# Tuning a nanobody against a bacterial polymerase beta nucleotidyltransferase domain-containing protein

Target sequence: MDVDVQTEKKMKDQIIQIATQYHLQVIYAFGSRAKDALDLIEGRIECLTSTSSDLDIGVKPERPLTVEEKVEIAIFFEDLFNVPRVDVVVIPEAPIFLALEIVTGEILYKQDATYEAEYQLYIMRRAAELIPYERVKQEMILGL

Starting nanobody, numbered sequentially along the chain: EVQLVESGGGLVQAGGSLRLSCVASGIDFYRNFMAWYRQPPGNERDWVATIYGDQTDYADSVKGRFTVSRDNAKNTLYLQMNSLEPEDTATYYCWDVKNMIWGQGTLVTVSS

Predicted complex (target, then binder):
């Protein structure tokens, strides 16, 4: 059966509700399942396929989340997407190259379009500036 | 296999222009974070410019003089360098974040 408009609206409304509850400014899907997650929310597919890959979600909160809040958000997305496991990454807490992977993924929610664009550019600039230092640091640690 | 090949470097007088190319194979160019870096003689590799989708960003030292662009049909990244200064002398590299690879570099020498 095709996904109807009412199911699509319900999923989008649930994402807005969780973002409001936890003060999330932007939500991304990233990794191998990112496109499928967006397609489900947009009503282009009916369900996610069963795969060995976890669903990866990145969030930018207004302020730090507690461990309990991170777990609650993960459970919400597991239920929403009907998948057994979601990994939630809080972008400000992530290593810079993981943060870059997240912000170049699929946008599931943005509180403000200008803020999201500026945040993406901020992460991209930080990552670009740090790439040469990260390579040199790893070579020094490994004795290369 | 993913490969990056830079070209277009050479000797140019101050105030001149060059266009560098980076031809990529084995990648989806549009949804990939690509960047230009440069390594001046005896110095570390410095960020120059980035491109992702339609968004671009530049180091302050090159903003207004350099333009990054791409041709997705040709899988080619470009760096247009105008108003070149001797301080722009370096080996220029392109970088593909998704595959974590560098090209071999292309040397630009700007004479005074």
């Amino acid at each position: 059966m095709d996904v109807d408009v009412q199911t699509e609206k319900k999923m989008k409304d649930q994402i807005i509700q969780i973002a409001t509850q936890y003060h999330l400014q932007v939500i991304y899907a990233f990794g191998s399942r990112a496109k499928d997650a967006l397609d489900l929310i947009e009503g282009r597919i009916e369900c996610l396929t069963s795969t060995s890959s976890d669903l990866d979600i990145g969030v930018k909160p207004e302020r730090p989340l507690t461990v309990e809040e991170k777990v609650e958000i993960a459970i919400f997305f597991e239920d929403l997407f009907n998948v057994p496991r979601v990994d939630v990454v809080v972008i400000p807490e992530a290593p810079i190259f993981l943060a870059l992977e997240i912000v170049t993924g699929e946008i599931l929610y943005k509180q403000d379009a200008t803020y999201e664009a500026e945040y993406q550019l901020y992460i991209m600039r930080r990552a670009a500036e740090l790439i040469p230092y990260e390579r040199v640091k790893q070579e020094m640690i490994l004795g290369l | 296999e993913v490969q990056l090949v830079e070209s277009g470097g050479g000797l140019v007088q101050a105030g001149g222009s060059l266009r560098l190319s980076c031809v990529a194979s084995g990648i989806d160019f549009y949804r990939n974070f690509m960047a230009w870096y440069r390594q001046p003689p005896g110095n570390e590799r410095d960020w120059v410019a980035t491109i992702y989708g339609d968004q671009t960003d530049y180091a302050d030292s090159v903003k207004g003089r350099f333009t990054v662009s791409r041709d997705n049909a040709k899988n080619t990244l470009y760096l247009q360098m105008n108003s070149l200064e001797p301080e722009d002398t370096a080996t220029y590299y392109c970088w593909d974040v998704k595959n974590m690879i560098w090209g071999q570099g292309t040397l630009v020498t700007v004479s005074s």

All structures and binding changes here are computed predictions, with no measurement to confirm them.

## The CDR3 and CDR2 loops

Problem: Would a variant with V97F in the nanobody's CDR3 be preferred over the starting design?

Solution: Yes, it is predicted to bind better. Valine packs against the target's L100, while phenylalanine also reaches A128 and I131, probably burying more hydrophobic surface. This becomes the working design.

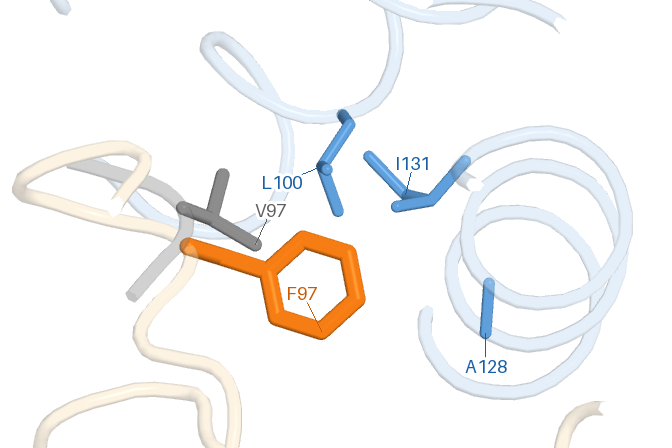
V97F beside target L100, A128 and I131, with the old side chain gray, the new one orange and target residues blue. In every panel, a dashed line is a polar contact in that particular model; the discussion ignores those that don't recur across predictions.

Problem: Do T50D, Y52Q and T56F, together in CDR2, compromise binding?

Solution: Yes, severely, according to the prediction. The variant has no reliable pose and is dropped. Previously, Y52 hydrogen-bonded to the backbone of target T104 and packed against T104, Q120 and M124, while T50 only grazed A128 and T56 had no lasting contact. Losing the tyrosine is a plausible cause, but the mutations cannot be separated.

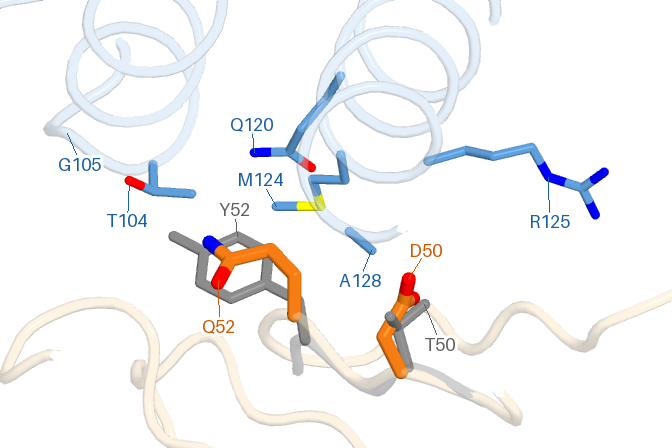
Y52Q and T50D laid onto the earlier pose, near target T104, Q120, M124, R125 and A128.

Problem: Does combining Y52S, D57A and Y58R in CDR2 with F97Y improve, impair or maintain binding?

Solution: It likely impairs it badly. Again the pose is uncertain. The variant removes Y52's ring and D57's salt bridge to target R125, and alters Y58, whose backbone bonds to that arginine. No single mutation can be blamed, and none is kept.

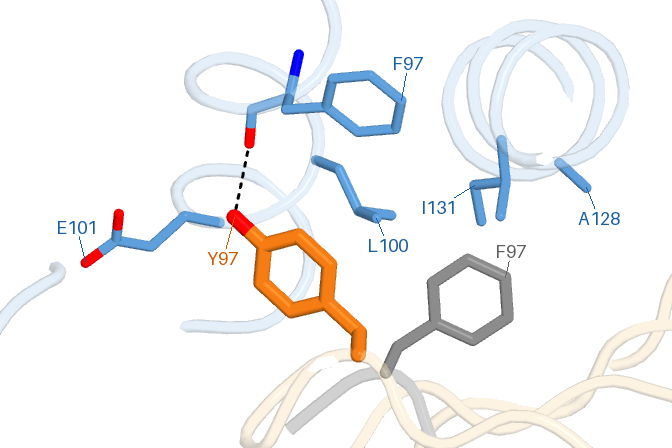
The nanobody's F97Y near the target's own F97, L100, E101, A128 and I131.

Problem: In what direction, if any, would D57S alone move binding?

Solution: Downward, in the model. Aspartate lies against target L121 and pairs with R125, which the neutral serine hardly reaches. The nanobody's D60 picks up a salt bridge to R125, apparently without making up the loss. D57 stays.

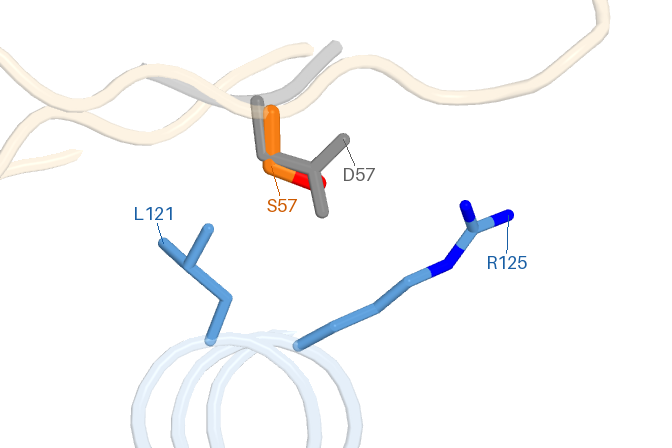
D57S beside target L121 and R125.

## Around the target's M124 and R125

Problem: Would the CDR1 variant F33L be preferred over the working design?

Solution: Yes, predicted binding improves. Phenylalanine touches target L100, T104 and M124, and leucine keeps L100 and M124. The contacts alone don't explain the gain, though a smaller hydrophobic side chain may fit more comfortably. L33 is carried forward.

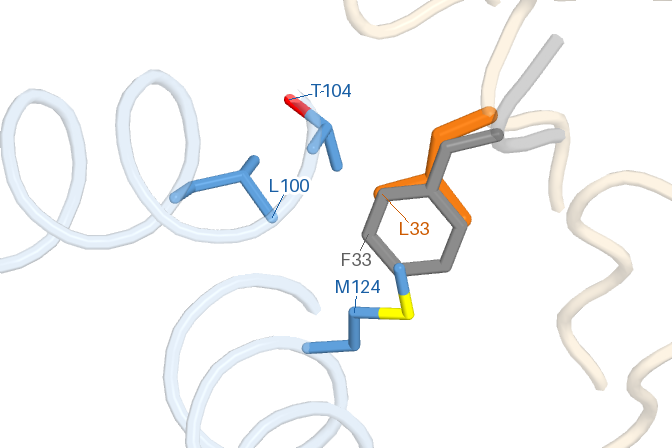
F33L with target L100, T104 and M124.

Problem: Does T50D in CDR2 compromise binding on its own?

Solution: Yes, weaker binding is expected. Where threonine brushed target A128, aspartate forms a salt bridge with R125, but the pose shifts. The nanobody's R31 now reaches E116 and Q120, and its L33 trades L100 for L121. Its W47 loses packing on R125, as does Y52 on T104. The new charge pair seems not to repay that disruption, so T50 stays.

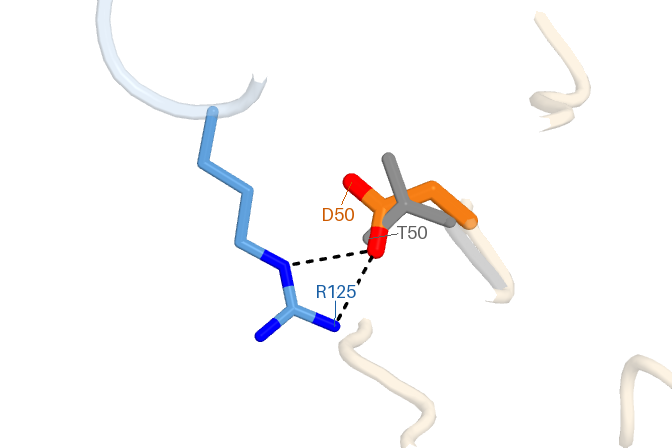
T50D beside target R125, with the old binder laid onto the new pose.

Problem: Does L33W improve, impair or maintain binding?

Solution: It likely impairs it. Tryptophan meets target L100 and M124 just as leucine does, but the nanobody's Y52 no longer packs on T104, nor its F97 on A127. Despite new contacts from Q55 and D60, the large ring seems to crowd its neighbours. Leucine stays.

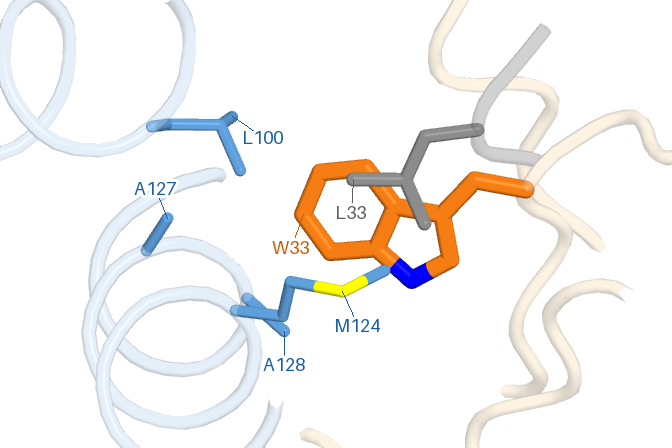
L33W among target L100, M124, A127 and A128.

## The target helix from E116 to I131

Problem: Which way, if any, would Q55R in CDR2 move binding?

Solution: Upward, by prediction. Glutamine hydrogen-bonds to target Q120. Arginine keeps that bond, packs along A117 and Q120, and forms a salt bridge with E116. Its length and positive charge appear well matched to this stretch of helix, and it joins the working design.

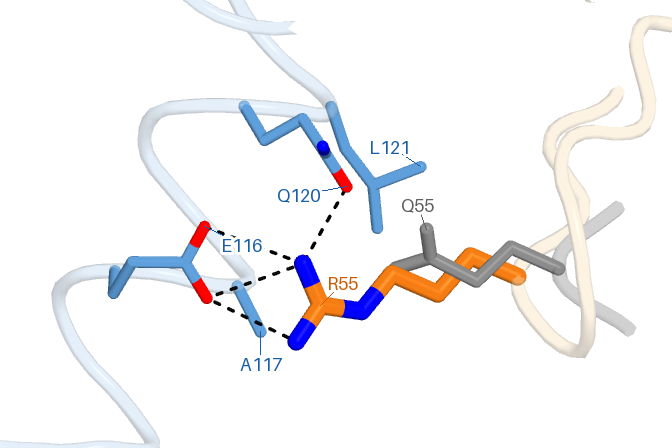
Q55R with target E116, A117, Q120 and L121.

Problem: Would the CDR3 variant W95M be preferred for engaging the target?

Solution: No, the two are predicted to bind about equally. Methionine packs against target I131 as tryptophan does, and the nanobody's M100 joins in. Either hydrophobic side chain seems adequate, and W95 is retained.

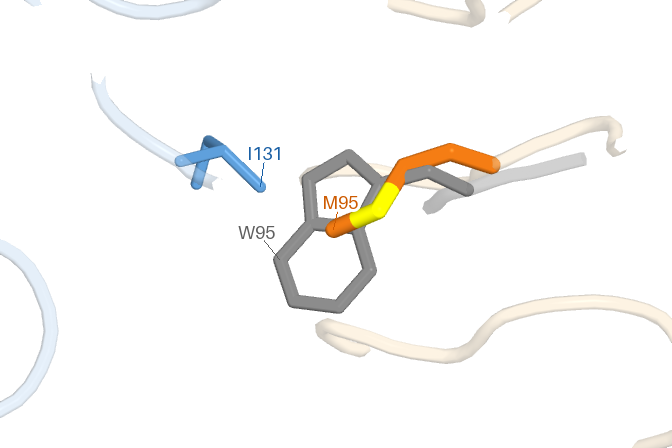
W95M against target I131.

Problem: Do R55S, T56S and D57P in CDR2 compromise binding?

Solution: Yes, the predicted loss is large. S55 still bonds to target Q120, S55 and P57 touch M124, and position 56 still skims L121. But the salt bridges from 55 to E116 and from 57 to R125 vanish, along with some packing by the nanobody's L33 and Y52. Losing those charge pairs probably matters, even with D60 reaching R125. The variant is dropped.

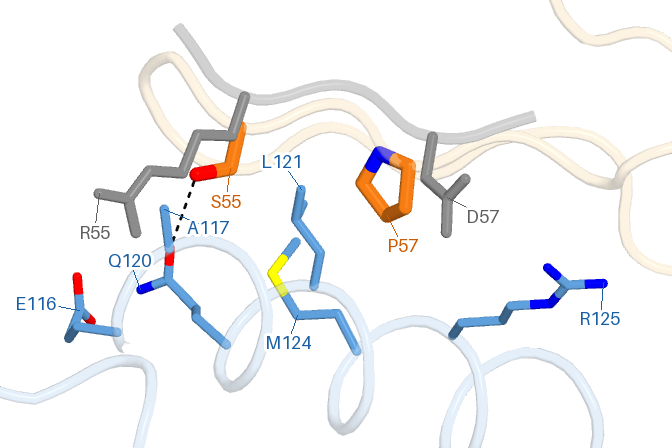
R55S and D57P along target E116, A117, Q120, L121, M124 and R125.

## CDR1 and the neighbouring loops

Problem: Does R31K in CDR1 improve, impair or maintain binding?

Solution: It likely maintains it. Lysine forms a salt bridge with target E106, which arginine only brushes in this model, while the framework's R45 and W102 lose contact with R135. Either positive residue appears acceptable, and R31 remains.

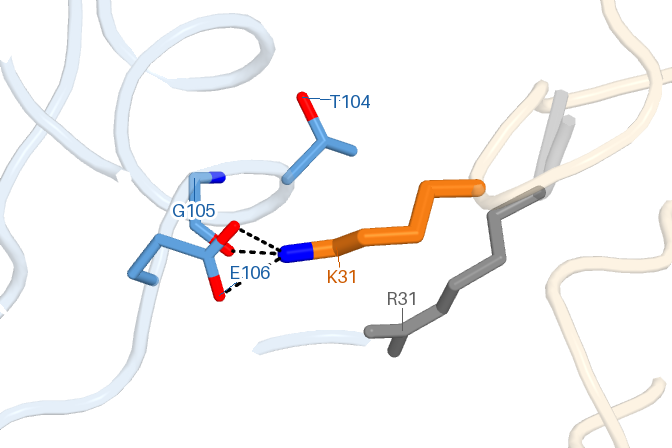
R31K near target T104, G105 and E106.

Problem: In what direction, if any, would the nanobody's F97Y alone move binding?

Solution: Predicted binding stays about level. Tyrosine keeps target L100 and I131, but exchanges packing on A127 and A128 for a hydrogen bond to the A128 backbone. D60 also pairs with R125. The trade looks even, so phenylalanine stays.

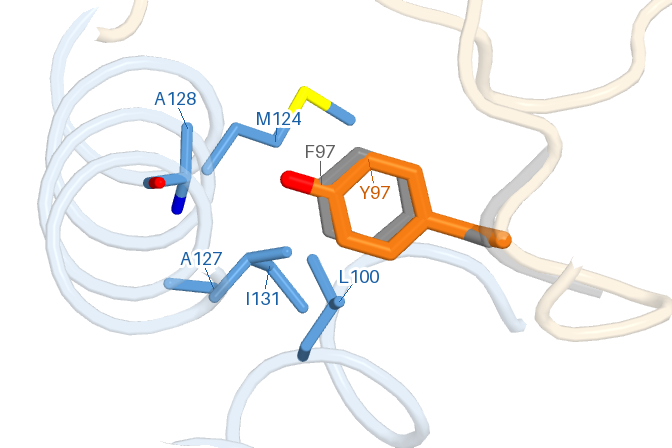
F97Y with target L100, M124, A127, A128 and I131.

Problem: Would a variant with Y30S and N32S in CDR1 and G53K in CDR2 be preferred?

Solution: Yes, it is expected to bind better. None of these positions touches the target consistently, before or after, so contacts offer no explanation. The mutations are carried forward together.

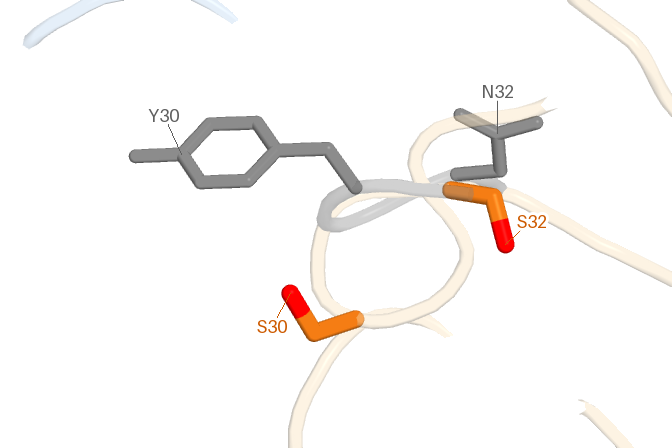
Y30S and N32S, with no target residue close enough to draw.

Problem: Does F29L in CDR1 compromise binding?

Solution: No, it roughly matches the working design in the prediction. Neither side chain holds a contact with the target, which may be why the swap matters little. F29 is kept.

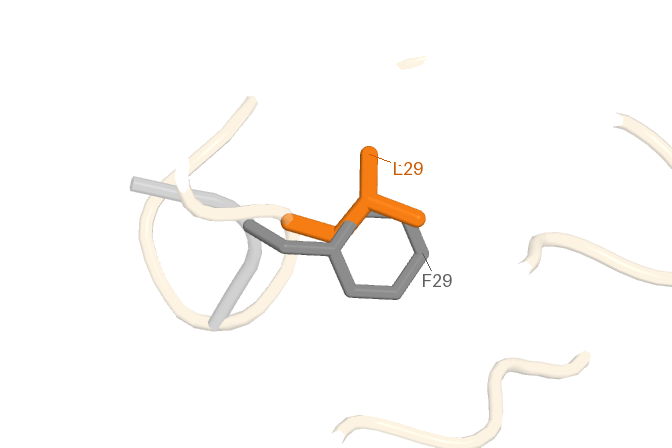
F29L, with no target residue near enough to show.

Problem: Does R31S in CDR1, with Y52S and T56Y in CDR2, improve, impair or maintain binding?

Solution: It likely impairs it sharply. R31, here paired with target E106 though close to the positive K35, gives way to a serine with no stable contact. S52 keeps M124, which the nanobody's T50 now touches too, but loses T104 and Q120. Y56 merely grazes L121, as threonine did. Losing Y52 is again a suspect, though never tested alone. The variant is dropped.

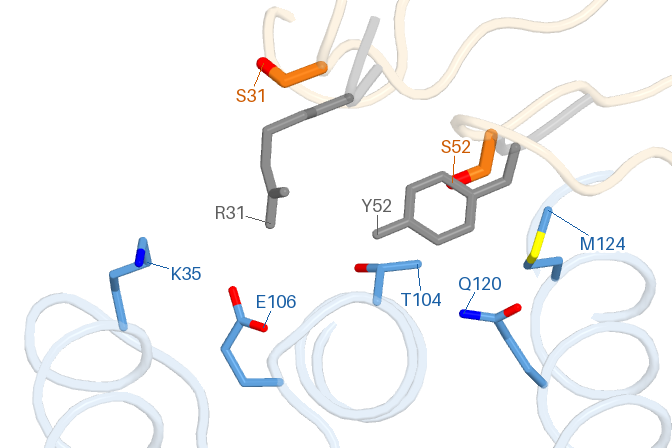
Y52S and R31S with target K35, T104, E106, Q120 and M124.

## The surface by the target's L100 and M124

Problem: Which way, if any, would L33W move binding in the current working design?

Solution: Steeply downward, the model says. Both side chains contact target L100 and M124, and the nanobody's R55 gains L121, but its F97 again loses A127. Crowding is plausible, though the contacts don't explain the size of the drop. L33 stays.

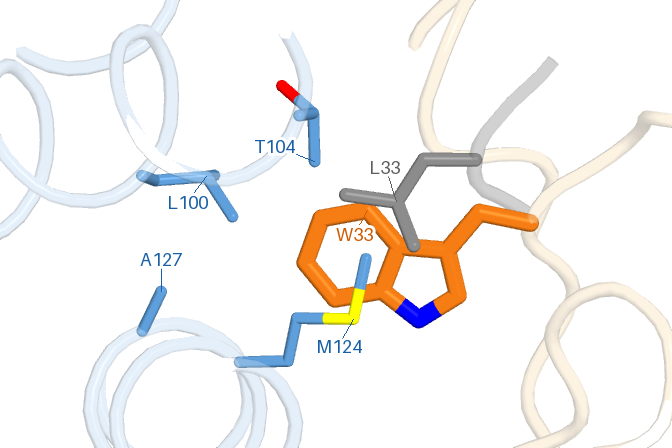
L33W beside target L100, T104, M124 and A127.

Problem: Would the L33Y variant be preferred over the working design?

Solution: No, the working design is predicted to bind better. Tyrosine keeps leucine's partners and adds a hydrogen bond to the backbone of target M124, yet the nanobody's F97 loses A127 here too. Like phenylalanine and tryptophan, it may be too bulky, and it is not kept.

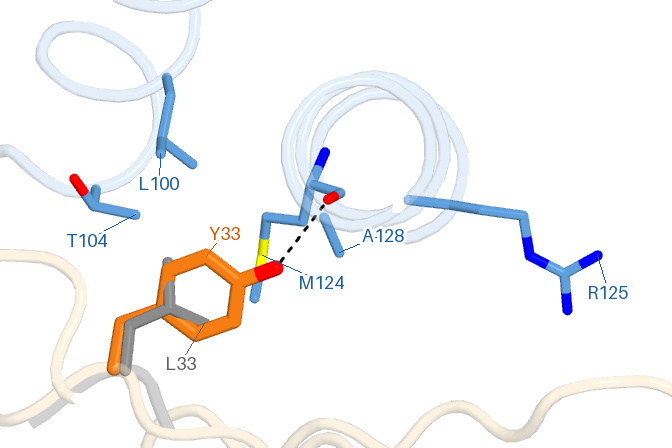
L33Y among target L100, T104, M124, R125 and A128.

Problem: Do L33V in CDR1, T56R and Y58S in CDR2, and M100W in CDR3 compromise binding?

Solution: No, they are a predicted improvement. V33 packs against target T104 instead of L100 and M124. W100 reaches the target's F97 and I131, where methionine had no lasting contact. Position 56 still skims L121, and 58 keeps its backbone bond to R125. In the framework, R45 gains packing on R135 and D60 pairs with R125. The added hydrophobic contact may help, but the credit belongs to the set, which is kept.

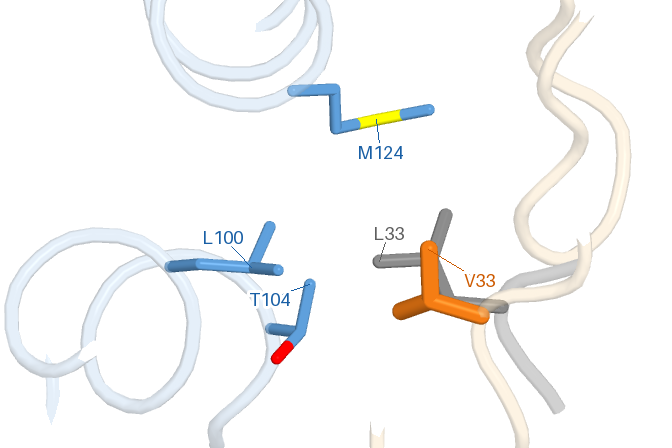
L33V with target L100, T104 and M124.

## What this target wants

That last variant is the best overall, with a confidently modelled interface and far better predicted binding than the start.

Final nanobody: EVQLVESGGGLVQAGGSLRLSCVASGIDFSRSVMAWYRQPPGNERDWVATIYKDRRDSADSVKGRFTVSRDNAKNTLYLQMNSLEPEDTATYYCWDFKNWIWGQGTLVTVSS

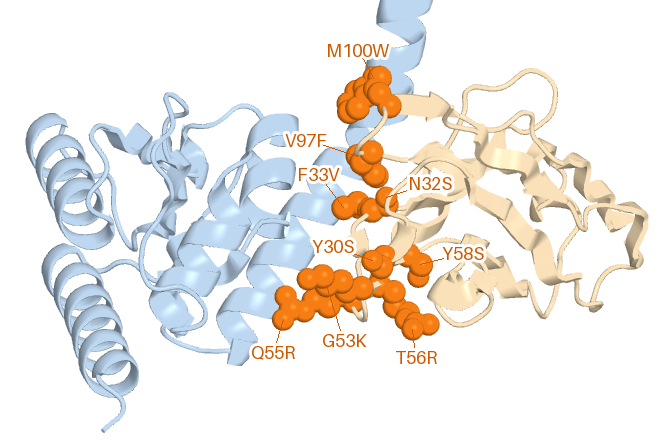
The final complex, with the target pale blue, the nanobody pale orange and side chains that differ from the start as orange spheres.

The predictions favor hydrophobic cover for the target's L100, A127, A128 and I131. Phenylalanine or tyrosine suits nanobody position 97, and tryptophan or methionine suits 95. W100 extends this patch, although it was never tested alone. The unchanged framework residues Y37, W47 and W102 also pack against the target.

In CDR2, the predictions favor arginine at 55 facing target E116 and aspartate at 57 facing R125. Y52, which spans T104, Q120 and M124, looks worth keeping: every variant replacing it is predicted to be far worse, though each carries other mutations.

Nanobody position 33 appears to want a modest aliphatic side chain, either leucine or, as part of the final set, valine. The predictions argue against aromatic rings there, against aspartate at 50, and against stripping the charges from 55 and 57.